# Editing a nanobody against a Leptotrichia TIGR02646 family protein

The target was a putative TIGR02646 family protein from Leptotrichia: MITEIFLTSCSDENTCGHWKQSDWDNKLFINPVEENPEEYFSYSIRTGKIIPKEEIGLKYEKAIKTIEILNLNENKLCEYRKKYINQIINSIRNFKNDDEKIEIINYFDELPTLKKFLIGNIKIL

The starting binder was a 120-residue nanobody: QVQLQESGGGLVQAGGSLRLSCAASGSFSDIIYWDWDRQAPGKQRELVATINDGGNTYYADSVKGRFTISRDNAKNTVYLQMNSLKPEDTAVYYCNAIVELDDGKLRSYWGQGTQVTVSS

Predicted complex (target, then binder):
Amino acid sequence: MITEIFLTSCSDENTCGHWKQSDWDNKLFINPVEENPEEYFSYSIRTGKIIPKEEIGLKYEKAIKTIEILNLNENKLCEYRKKYINQIINSIRNFKNDDEKIEIINYFDELPTLKKFLIGNIKIL
Amino acid sequence: QVQLQESGGGLVQAGGSLRLSCAASGSFSDIIYWDWDRQAPGKQRELVATINDGGNTYYADSVKGRFTISRDNAKNTVYLQMNSLKPEDTAVYYCNAIVELDDGKLRSYWGQGTQVTVSS
């Protein structure tokens, strides 16, 4: 779950590989064993950025800290998410039935929280 | 709040051309898609063409090669150039804008529609 929100590559020290266990222990980091990322994150289709789902409060603060610690809006990550979103949307544009669109979205096998965000907006998409 | 206004519809002979326009006004941050849909009497509304913020387009098979969607971001306007019109193209044409707000929420806005009638 959490690895699918975050890129699996940690070779860049500005991504998840640089952020150690001690940052996790600061209690503003989202713990994937205890918490559901769907409660914390949303997305920008225009930019591919991951953004806080809430506007204020503890969930907002945890989301912001997690994005900062793991550098989740690094340019390559945003570009990857934007391309992925565009592929999904292009695959569903010529269907009228929401259930068919949802089936097509579920055929894509990466980034499940992003896919749930798109499904949550299916009536607009 | 966003308002969309279509223009350019009318009566045209088969084989003729029309250019539809749709202008957005009001308070908005970004339009991530423009769509043109159409609805003929007794039929379901169908997607005709779409263009995203990067300029990538999609067309329904029934209009490919005859219709061209384009956008002018400076005027917040989308166009549909319709060539080689057929009586089957007779419909009310609607523009739709999908807008991303500052908080990332998506909104859809529709115009009132413009009648296109193609006579034989």
């Amino acid at each position: 779950m959490i690895t699918e929100i975050f890129l699996t590559s940690c070779s860049d020290e500005n991504t998840c590989g640089h952020w150690k266990q001690s940052d996790w222990d600061n209690k503003l980091f989202i713990n994937p064993v205890e918490e559901n990322p769907e409660e914390y994150f949303s997305y920008s289709i225009r930019t591919g950025k991951i953004i806080p789902k809430e506007e204020i409060g503890l969930k907002y603060e945890k989301a912001i800290k997690t994005i900062e610690i793991l550098n989740l809006n690094e340019n390559k990550l945003c570009e990857y998410r934007k391309k992925y979103i565009n592929q999904i949307i292009n695959s569903i544009r010529n269907f009228k039935n929401d259930d068919e669109k949802i089936e097509i979205i579920n055929y894509f096998d990466e980034l499940p929280t992003l896919k749930k965000f798109l499904i949550g907006n299916i009536k607009i998409l | 709040q966003v308002q969309l206004q279509e223009s350019g519809g009318g009566l045209v002979q088969a084989g003729g051309s029309l250019r539809l326009s749709c202008a957005a006004s009001g308070s908005f941050s970004d339009i991530i898609y423009w769509d043109w849909d159409r609805q003929a009497p007794g039929k379901q509304r169908e997607l005709v063409a779409t263009i995203n913020d990067g300029g990538n387009t999609y067309y329904a098979d029934s209009v490919k090669g005859r219709f061209t969607i384009s956008r002018d971001n400076a005027k917040n306007t989308v166009y549909l150039q319709m060539n080689s019109l057929k009586p089957e193209d007779t419909a009310v044409y609607y523009c739709n804008a999908i807008v991303e707000l500052d908080d990332g929420k998506l909104r859809s806005y529709w115009g009132q529609g413009t009648q296109v009638t193609v006579s034989s």

The site combined the target's Tyr43 to Arg46 segment, a helical face running from Lys82 to Arg93, and a patch around Phe117, Asn121 and Ile124. Numbering is sequential along each chain and follows no antibody scheme.

All structures and binding effects here were computed, not observed. Each round made one edit to the best binder so far, called the reference.

## CDR3 and the target around Ile45

Round 1 made the edit Glu100→Leu in CDR3. The glutamate had rested against the target's Ser44, hydrogen bonding to it and to the backbone of Ile45 and Arg46. With this edit, predicted affinity fell sharply. The variant could not be placed reliably on the target, probably because leucine's side chain cannot make those hydrogen bonds.

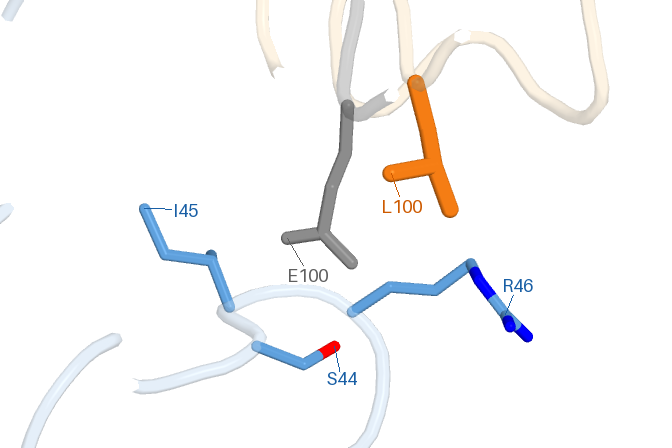
Glu100→Leu overlaid on the earlier pose, with the old side chain gray, the new one orange, and target residues Ser44, Ile45 and Arg46 blue. Only one of the repeated predictions is pictured each time, with dashes for its possible hydrogen bonds; only those that persist from model to model count as bonds in the text.

Round 2 tried Leu106→Glu, where the leucine had nestled against the target's Ile45, Asn121 and Ile124. The variant was predicted to associate far less readily than the reference. Its binding geometry was uncertain, but burying a charge between two isoleucines would likely be costly.

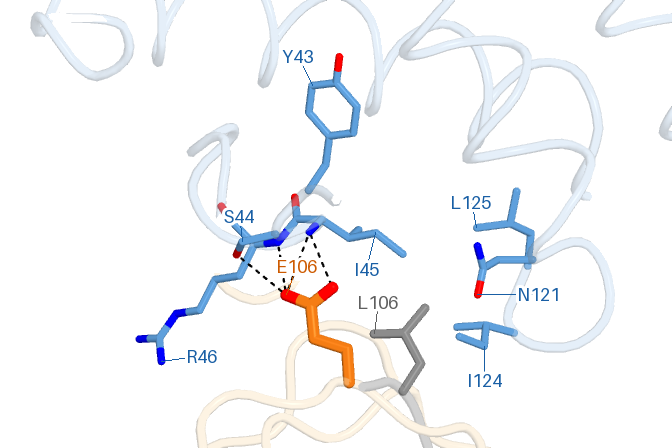
Leu106→Glu beside target residues Ile45, Asn121 and Ile124.

Round 3 returned to the glutamate that bonded to the target's Ser44 and nearby backbone, with Glu100→Trp. This probably left the binder holding on far less tightly. No dependable pose emerged. Tryptophan is bulky and, like leucine, lacks the carboxylate oxygens that this spot seemed to need.

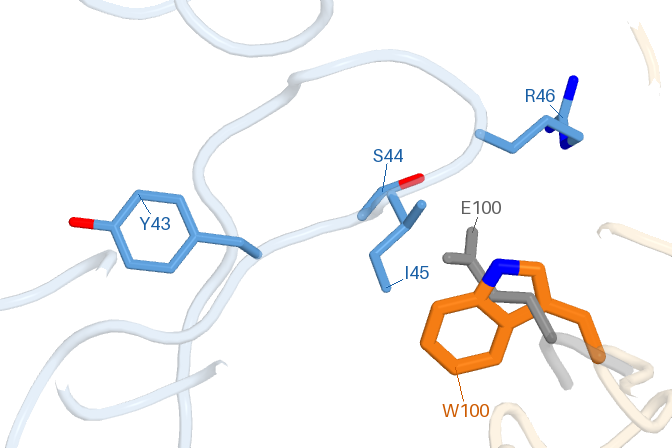
Glu100→Trp overlaid on the earlier pose, with target residues Tyr43 through Arg46.

Round 4, Leu106→Gln, put a neutral amide where leucine had met the target's Ile45, Asn121 and Ile124. Applied to the reference, it strongly disfavored modelled binding. The variant had no clear placement, suggesting that even uncharged polarity suited this greasy patch poorly.

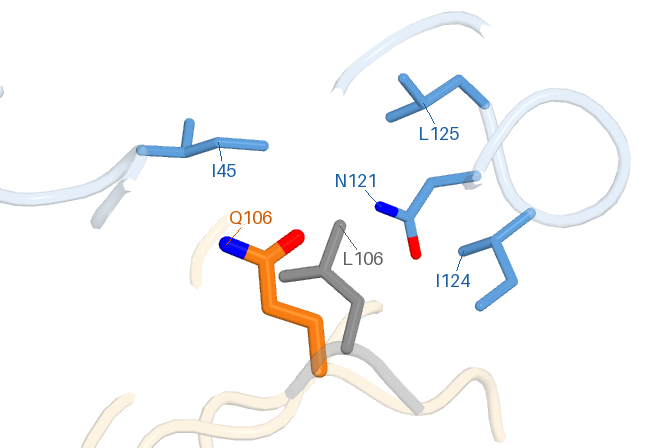
Leu106→Gln overlaid on the earlier pose, near target residues Ile45, Asn121 and Ile124.

Round 5 offered the same three target residues an aromatic ring, through Leu106→Phe. So edited, the binder was expected to bind much less readily. Phenylalanine kept leucine's partners and added the target's Phe117. Elsewhere, binder Asp103 traded a like-charged target neighbor, Glu55, for Ile51, and binder Ile32 lost contact with target Arg46. These contacts do not readily explain so large a loss, though the ring may have been the wrong shape.

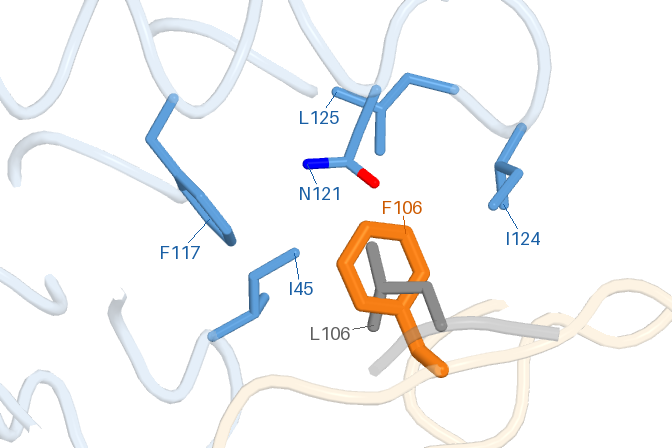
Leu106→Phe among target residues Ile45, Phe117, Asn121 and Ile124.

## Where CDR1 and CDR3 share Ile45

Round 6 made the edit Ile32→Val in CDR1, at a residue lying against the target's Ile45 and Arg46. Predicted affinity rose, and the variant became the reference. Valine kept both partners with one carbon fewer. It may have fitted more comfortably, but the contacts alone gave no explanation.

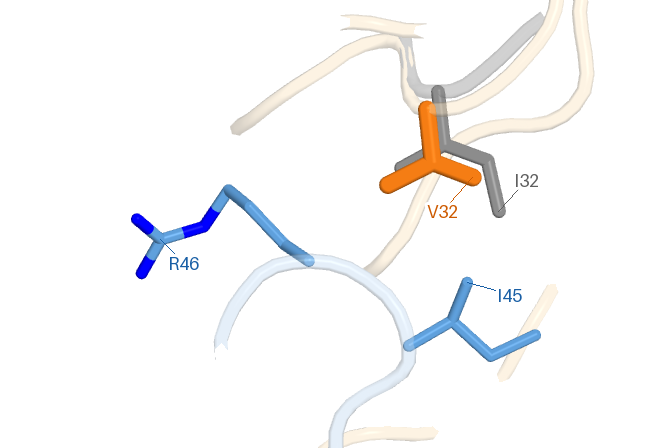
Ile32→Val next to target residues Ile45 and Arg46.

Round 7 tested Leu106→Asn, again replacing the side chain that touched the target's Ile45, Asn121 and Ile124. This variant was computed to associate far less readily than the reference. It found no convincing pose, plausibly because a short amide cannot replace leucine's nonpolar surface.

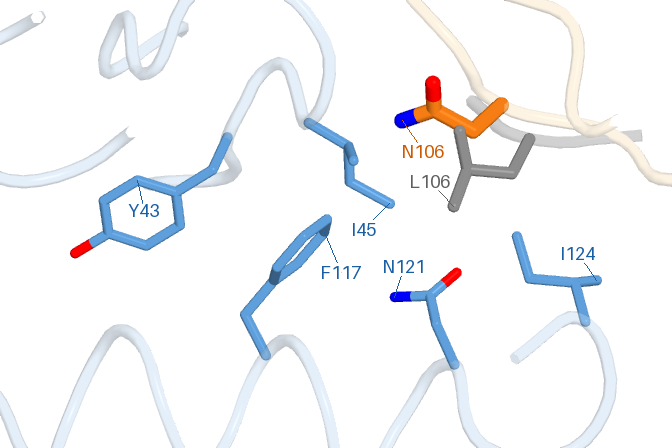
Leu106→Asn with target residues Ile45, Phe117, Asn121 and Ile124.

## The helical face

Round 8, Asp35→Trp, replaced a CDR1 residue that formed a salt bridge with the target's Arg93. The edit probably left binding about as tight as before, and the reference stayed. Tryptophan leaned against Arg93, binder Asn52 gained a hydrogen bond to target Asn86, and binder Tyr58 lost its hold on target Asn94. The gains and losses may have cancelled.

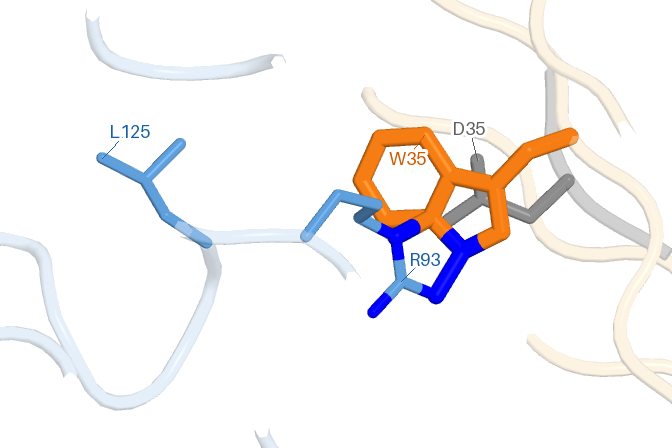
Asp35→Trp with target residues Arg93 and Leu125.

Round 9 made the edit Asn52→Gly in CDR2, where the asparagine only grazed the target's Asn86. Applied to the reference, it disfavored predicted binding. Glycine made no lasting contact. Binder Asn56 gained a hydrogen bond to target Asn90, but binder Val32, Tyr33 and Leu47 lost contacts with target Arg46, Asn86 and Arg93, respectively. Glycine's flexibility may have unsettled the surrounding surface.

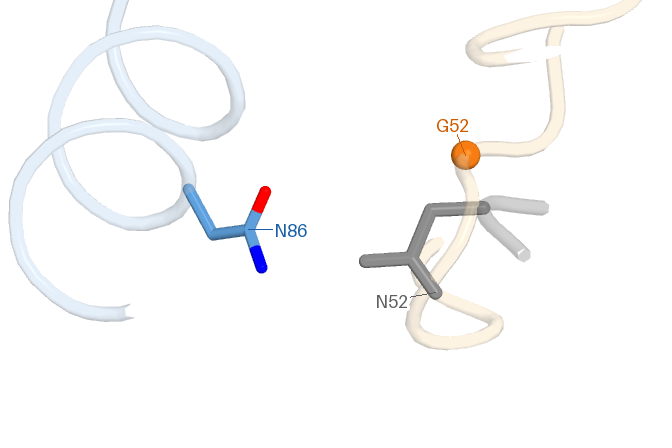
Asn52→Gly near target residue Asn86.

Round 10 moved next door with Asp53→Ser, where the aspartate had formed a salt bridge with the target's Lys82. Carrying serine, the binder was expected to bind less readily. The new residue had no steady partner, and binder Tyr58 lost its hydrogen bond to target Asn94. The missing charge pair was the likely cause.

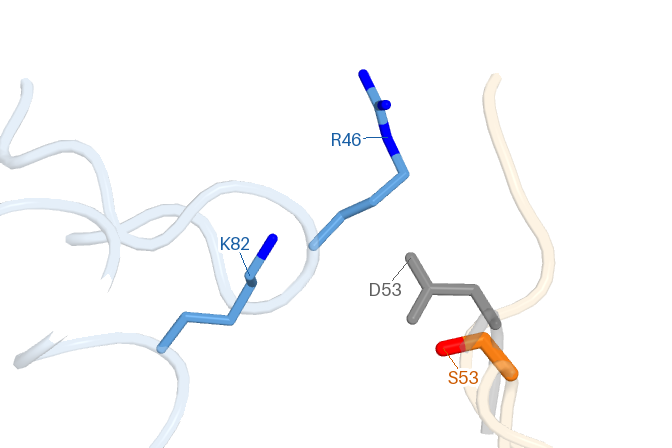
Asp53→Ser with target residues Arg46 and Lys82.

## The patch around Ile124

Round 11 tried Ser108→Glu in CDR3, where serine sat against the target's Ile124. With this edit, computed affinity dropped steeply. Glutamate still touched Ile124, so the contacts left the drop unexplained. One possibility is the cost of stripping water from a charge beside a nonpolar side chain.

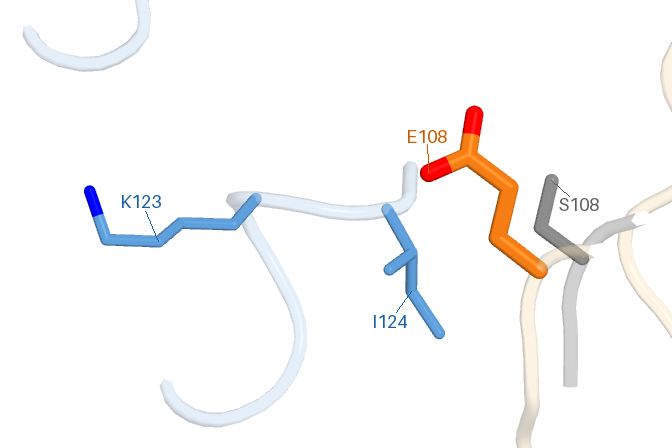
Ser108→Glu beside target residues Lys123 and Ile124.

Round 12, Leu106→Asp, put a short acid where leucine had contacted the target's Ile45, Asn121 and Ile124. The variant was predicted to associate much less readily than the reference. Its position on the target was unresolved, consistent with lost hydrophobic packing and a poorly accommodated charge.

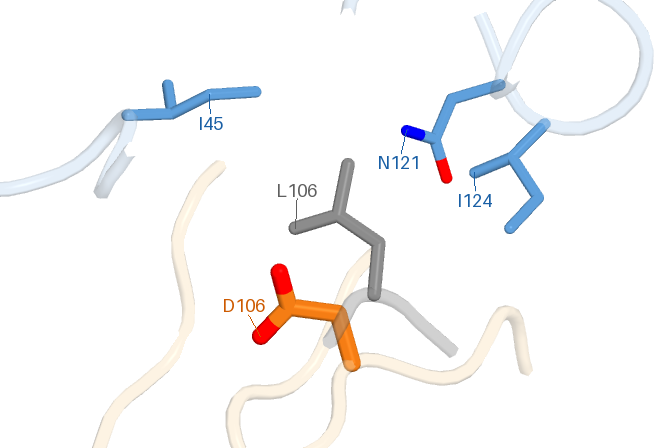
Leu106→Asp overlaid on the earlier pose, with target residues Ile45, Asn121 and Ile124.

## The polar edges

Round 13 made the edit Asp30→Gln at a CDR1 residue resting on the target's Arg46. Binding probably remained about as tight, and the edit was not kept. Glutamine made the same contact, suggesting that the negative charge contributed little here.

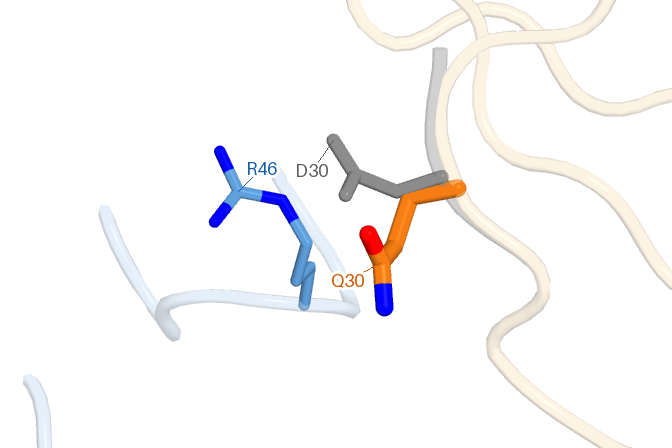
Asp30→Gln next to target residue Arg46.

Round 14 tested Asn56→Glu in CDR2, where asparagine had no consistent target partner. Applied to the reference, the edit favored modelled binding and was carried forward with Val32. Glutamate just brushed the target's Asn86 and Asn90. Its reach, or its charge near a basic helical face, may have helped, though such light contacts are thin evidence.

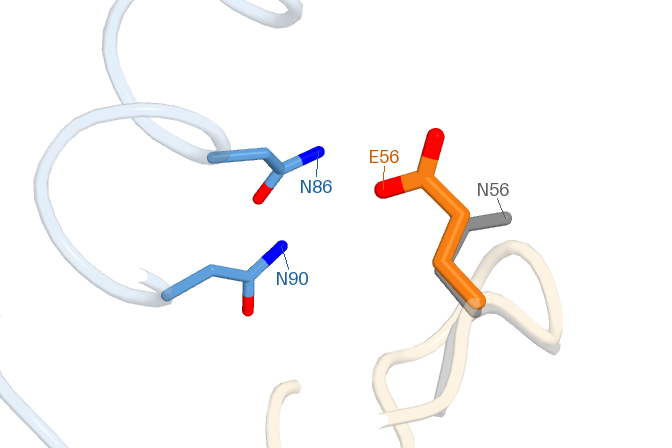
Asn56→Glu near target residues Asn86 and Asn90.

## Between the helical face and the nonpolar patch

Round 15, Ile98→Leu, reshaped a CDR3 side chain lying against the target's Ile124 and Leu125. The binder was now predicted to bind more readily, and it became the reference. Leucine kept both partners. Binder Tyr33, Asp35 and Thr50 gained packing against target Arg93, while binder Leu106 lost touch with target Ile124. Moving the side chain's branch point may have let the nanobody settle closer to the helix.

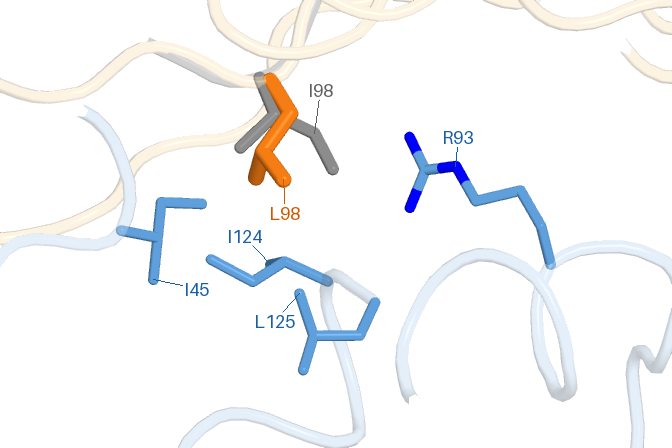
Ile98→Leu among target residues Ile45, Arg93, Ile124 and Leu125.

Round 16 tried Tyr33→Trp in CDR1. The tyrosine had hydrogen bonded to the target's Asn86 and Asn90 while pressing against Ile89 and Arg93. With tryptophan there, expected affinity decreased. The larger ring touched Asn86, Ile89 and Arg93 but made neither hydrogen bond, which likely mattered. Binder Asp35 and Glu100 also lost packing against target Arg93 and Arg46, respectively.

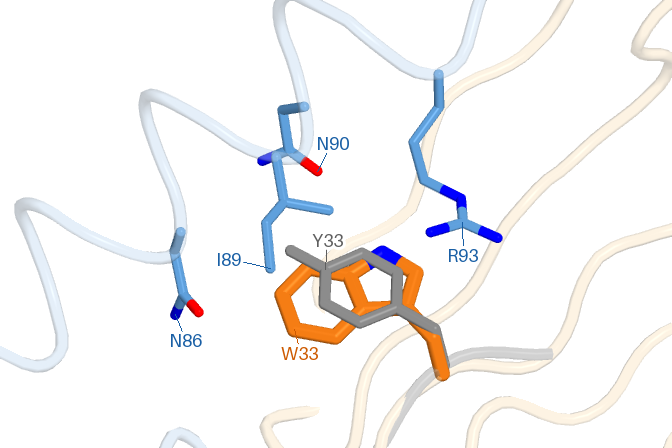
Tyr33→Trp facing target residues Asn86, Ile89, Asn90 and Arg93.

Round 17, Tyr33→Asp, replaced the same tyrosine, with its hydrogen bonds and packing along the target helix. This variant was computed to associate far less readily than the reference. No reliable pose was found. Aspartate presumably supplied neither the ring's surface nor the hydroxyl's reach.

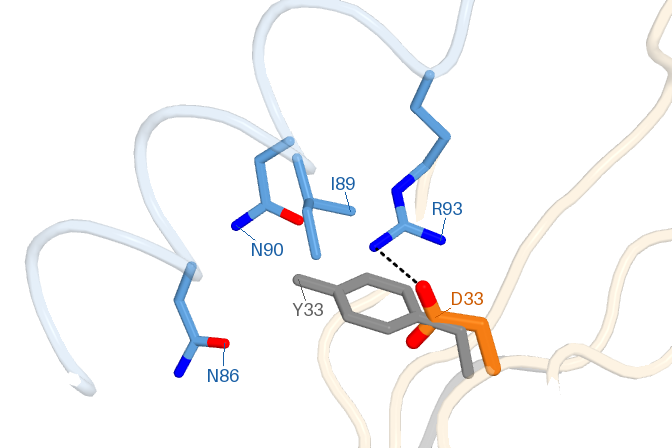
Tyr33→Asp with target residues Asn86, Ile89, Asn90 and Arg93.

Round 18 made the edit Leu106→Arg, where leucine now touched the target's Ile45, Phe117 and Asn121. This probably left the binder attached much less tightly. The complex could not be modelled with confidence, and a long, positive side chain seemed no better suited to the patch than the acids.

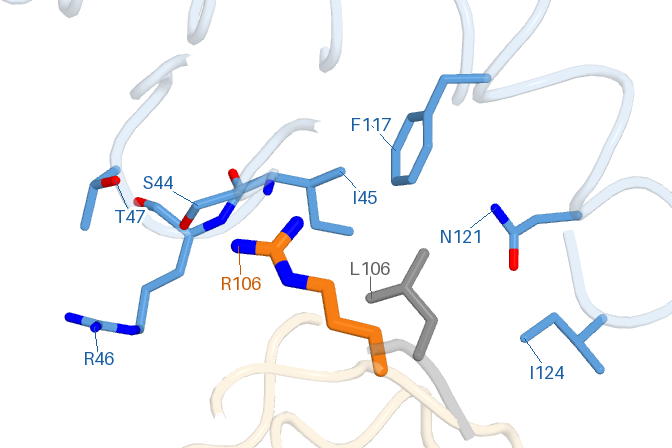
Leu106→Arg overlaid on the earlier pose, near target residues Ile45, Phe117, Asn121 and Ile124.

## What this target wants from a binder

The best design combined Ile32→Val, Asn56→Glu and Ile98→Leu. Its interface was modelled with confidence, and it was predicted to bind far better than the starting nanobody.

Its sequence was: QVQLQESGGGLVQAGGSLRLSCAASGSFSDIVYWDWDRQAPGKQRELVATINDGGETYYADSVKGRFTISRDNAKNTVYLQMNSLKPEDTAVYYCNALVELDDGKLRSYWGQGTQVTVSS

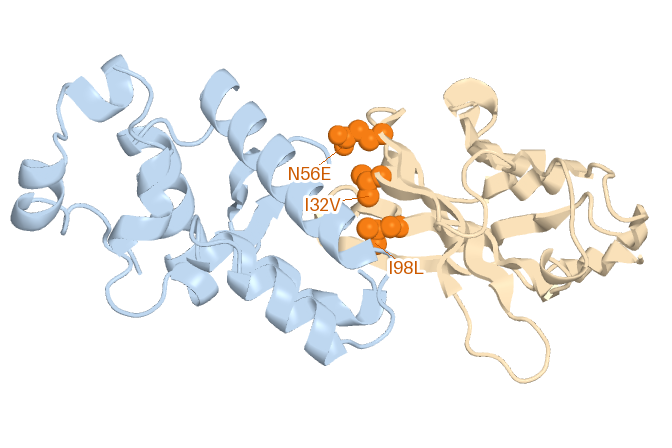
The final complex, with the target pale blue, the binder pale orange, and the edited side chains Val32, Glu56 and Leu98 as orange spheres.

The predictions favored two anchors in CDR3: a glutamate at 100 to hydrogen bond with the target's Ser44 and adjacent backbone, and a leucine at 106 against the patch around target Ile45. Nearby, they preferred valine at binder position 32 and leucine at 98 over isoleucine.

Along the target's helical face, they favored binder Tyr33 for both packing and hydrogen bonding, Asp53 opposite target Lys82, and Glu56, which hydrogen bonded to target Asn90 in the final model. Binder positions 30 and 35 each tolerated the one alternative tried.

On the binder, the predictions argued against hydrophobic replacements at 100, against polar, charged or aromatic ones at 106, and against glutamate at 108, glycine at 52, serine at 53, and tryptophan or aspartate at 33.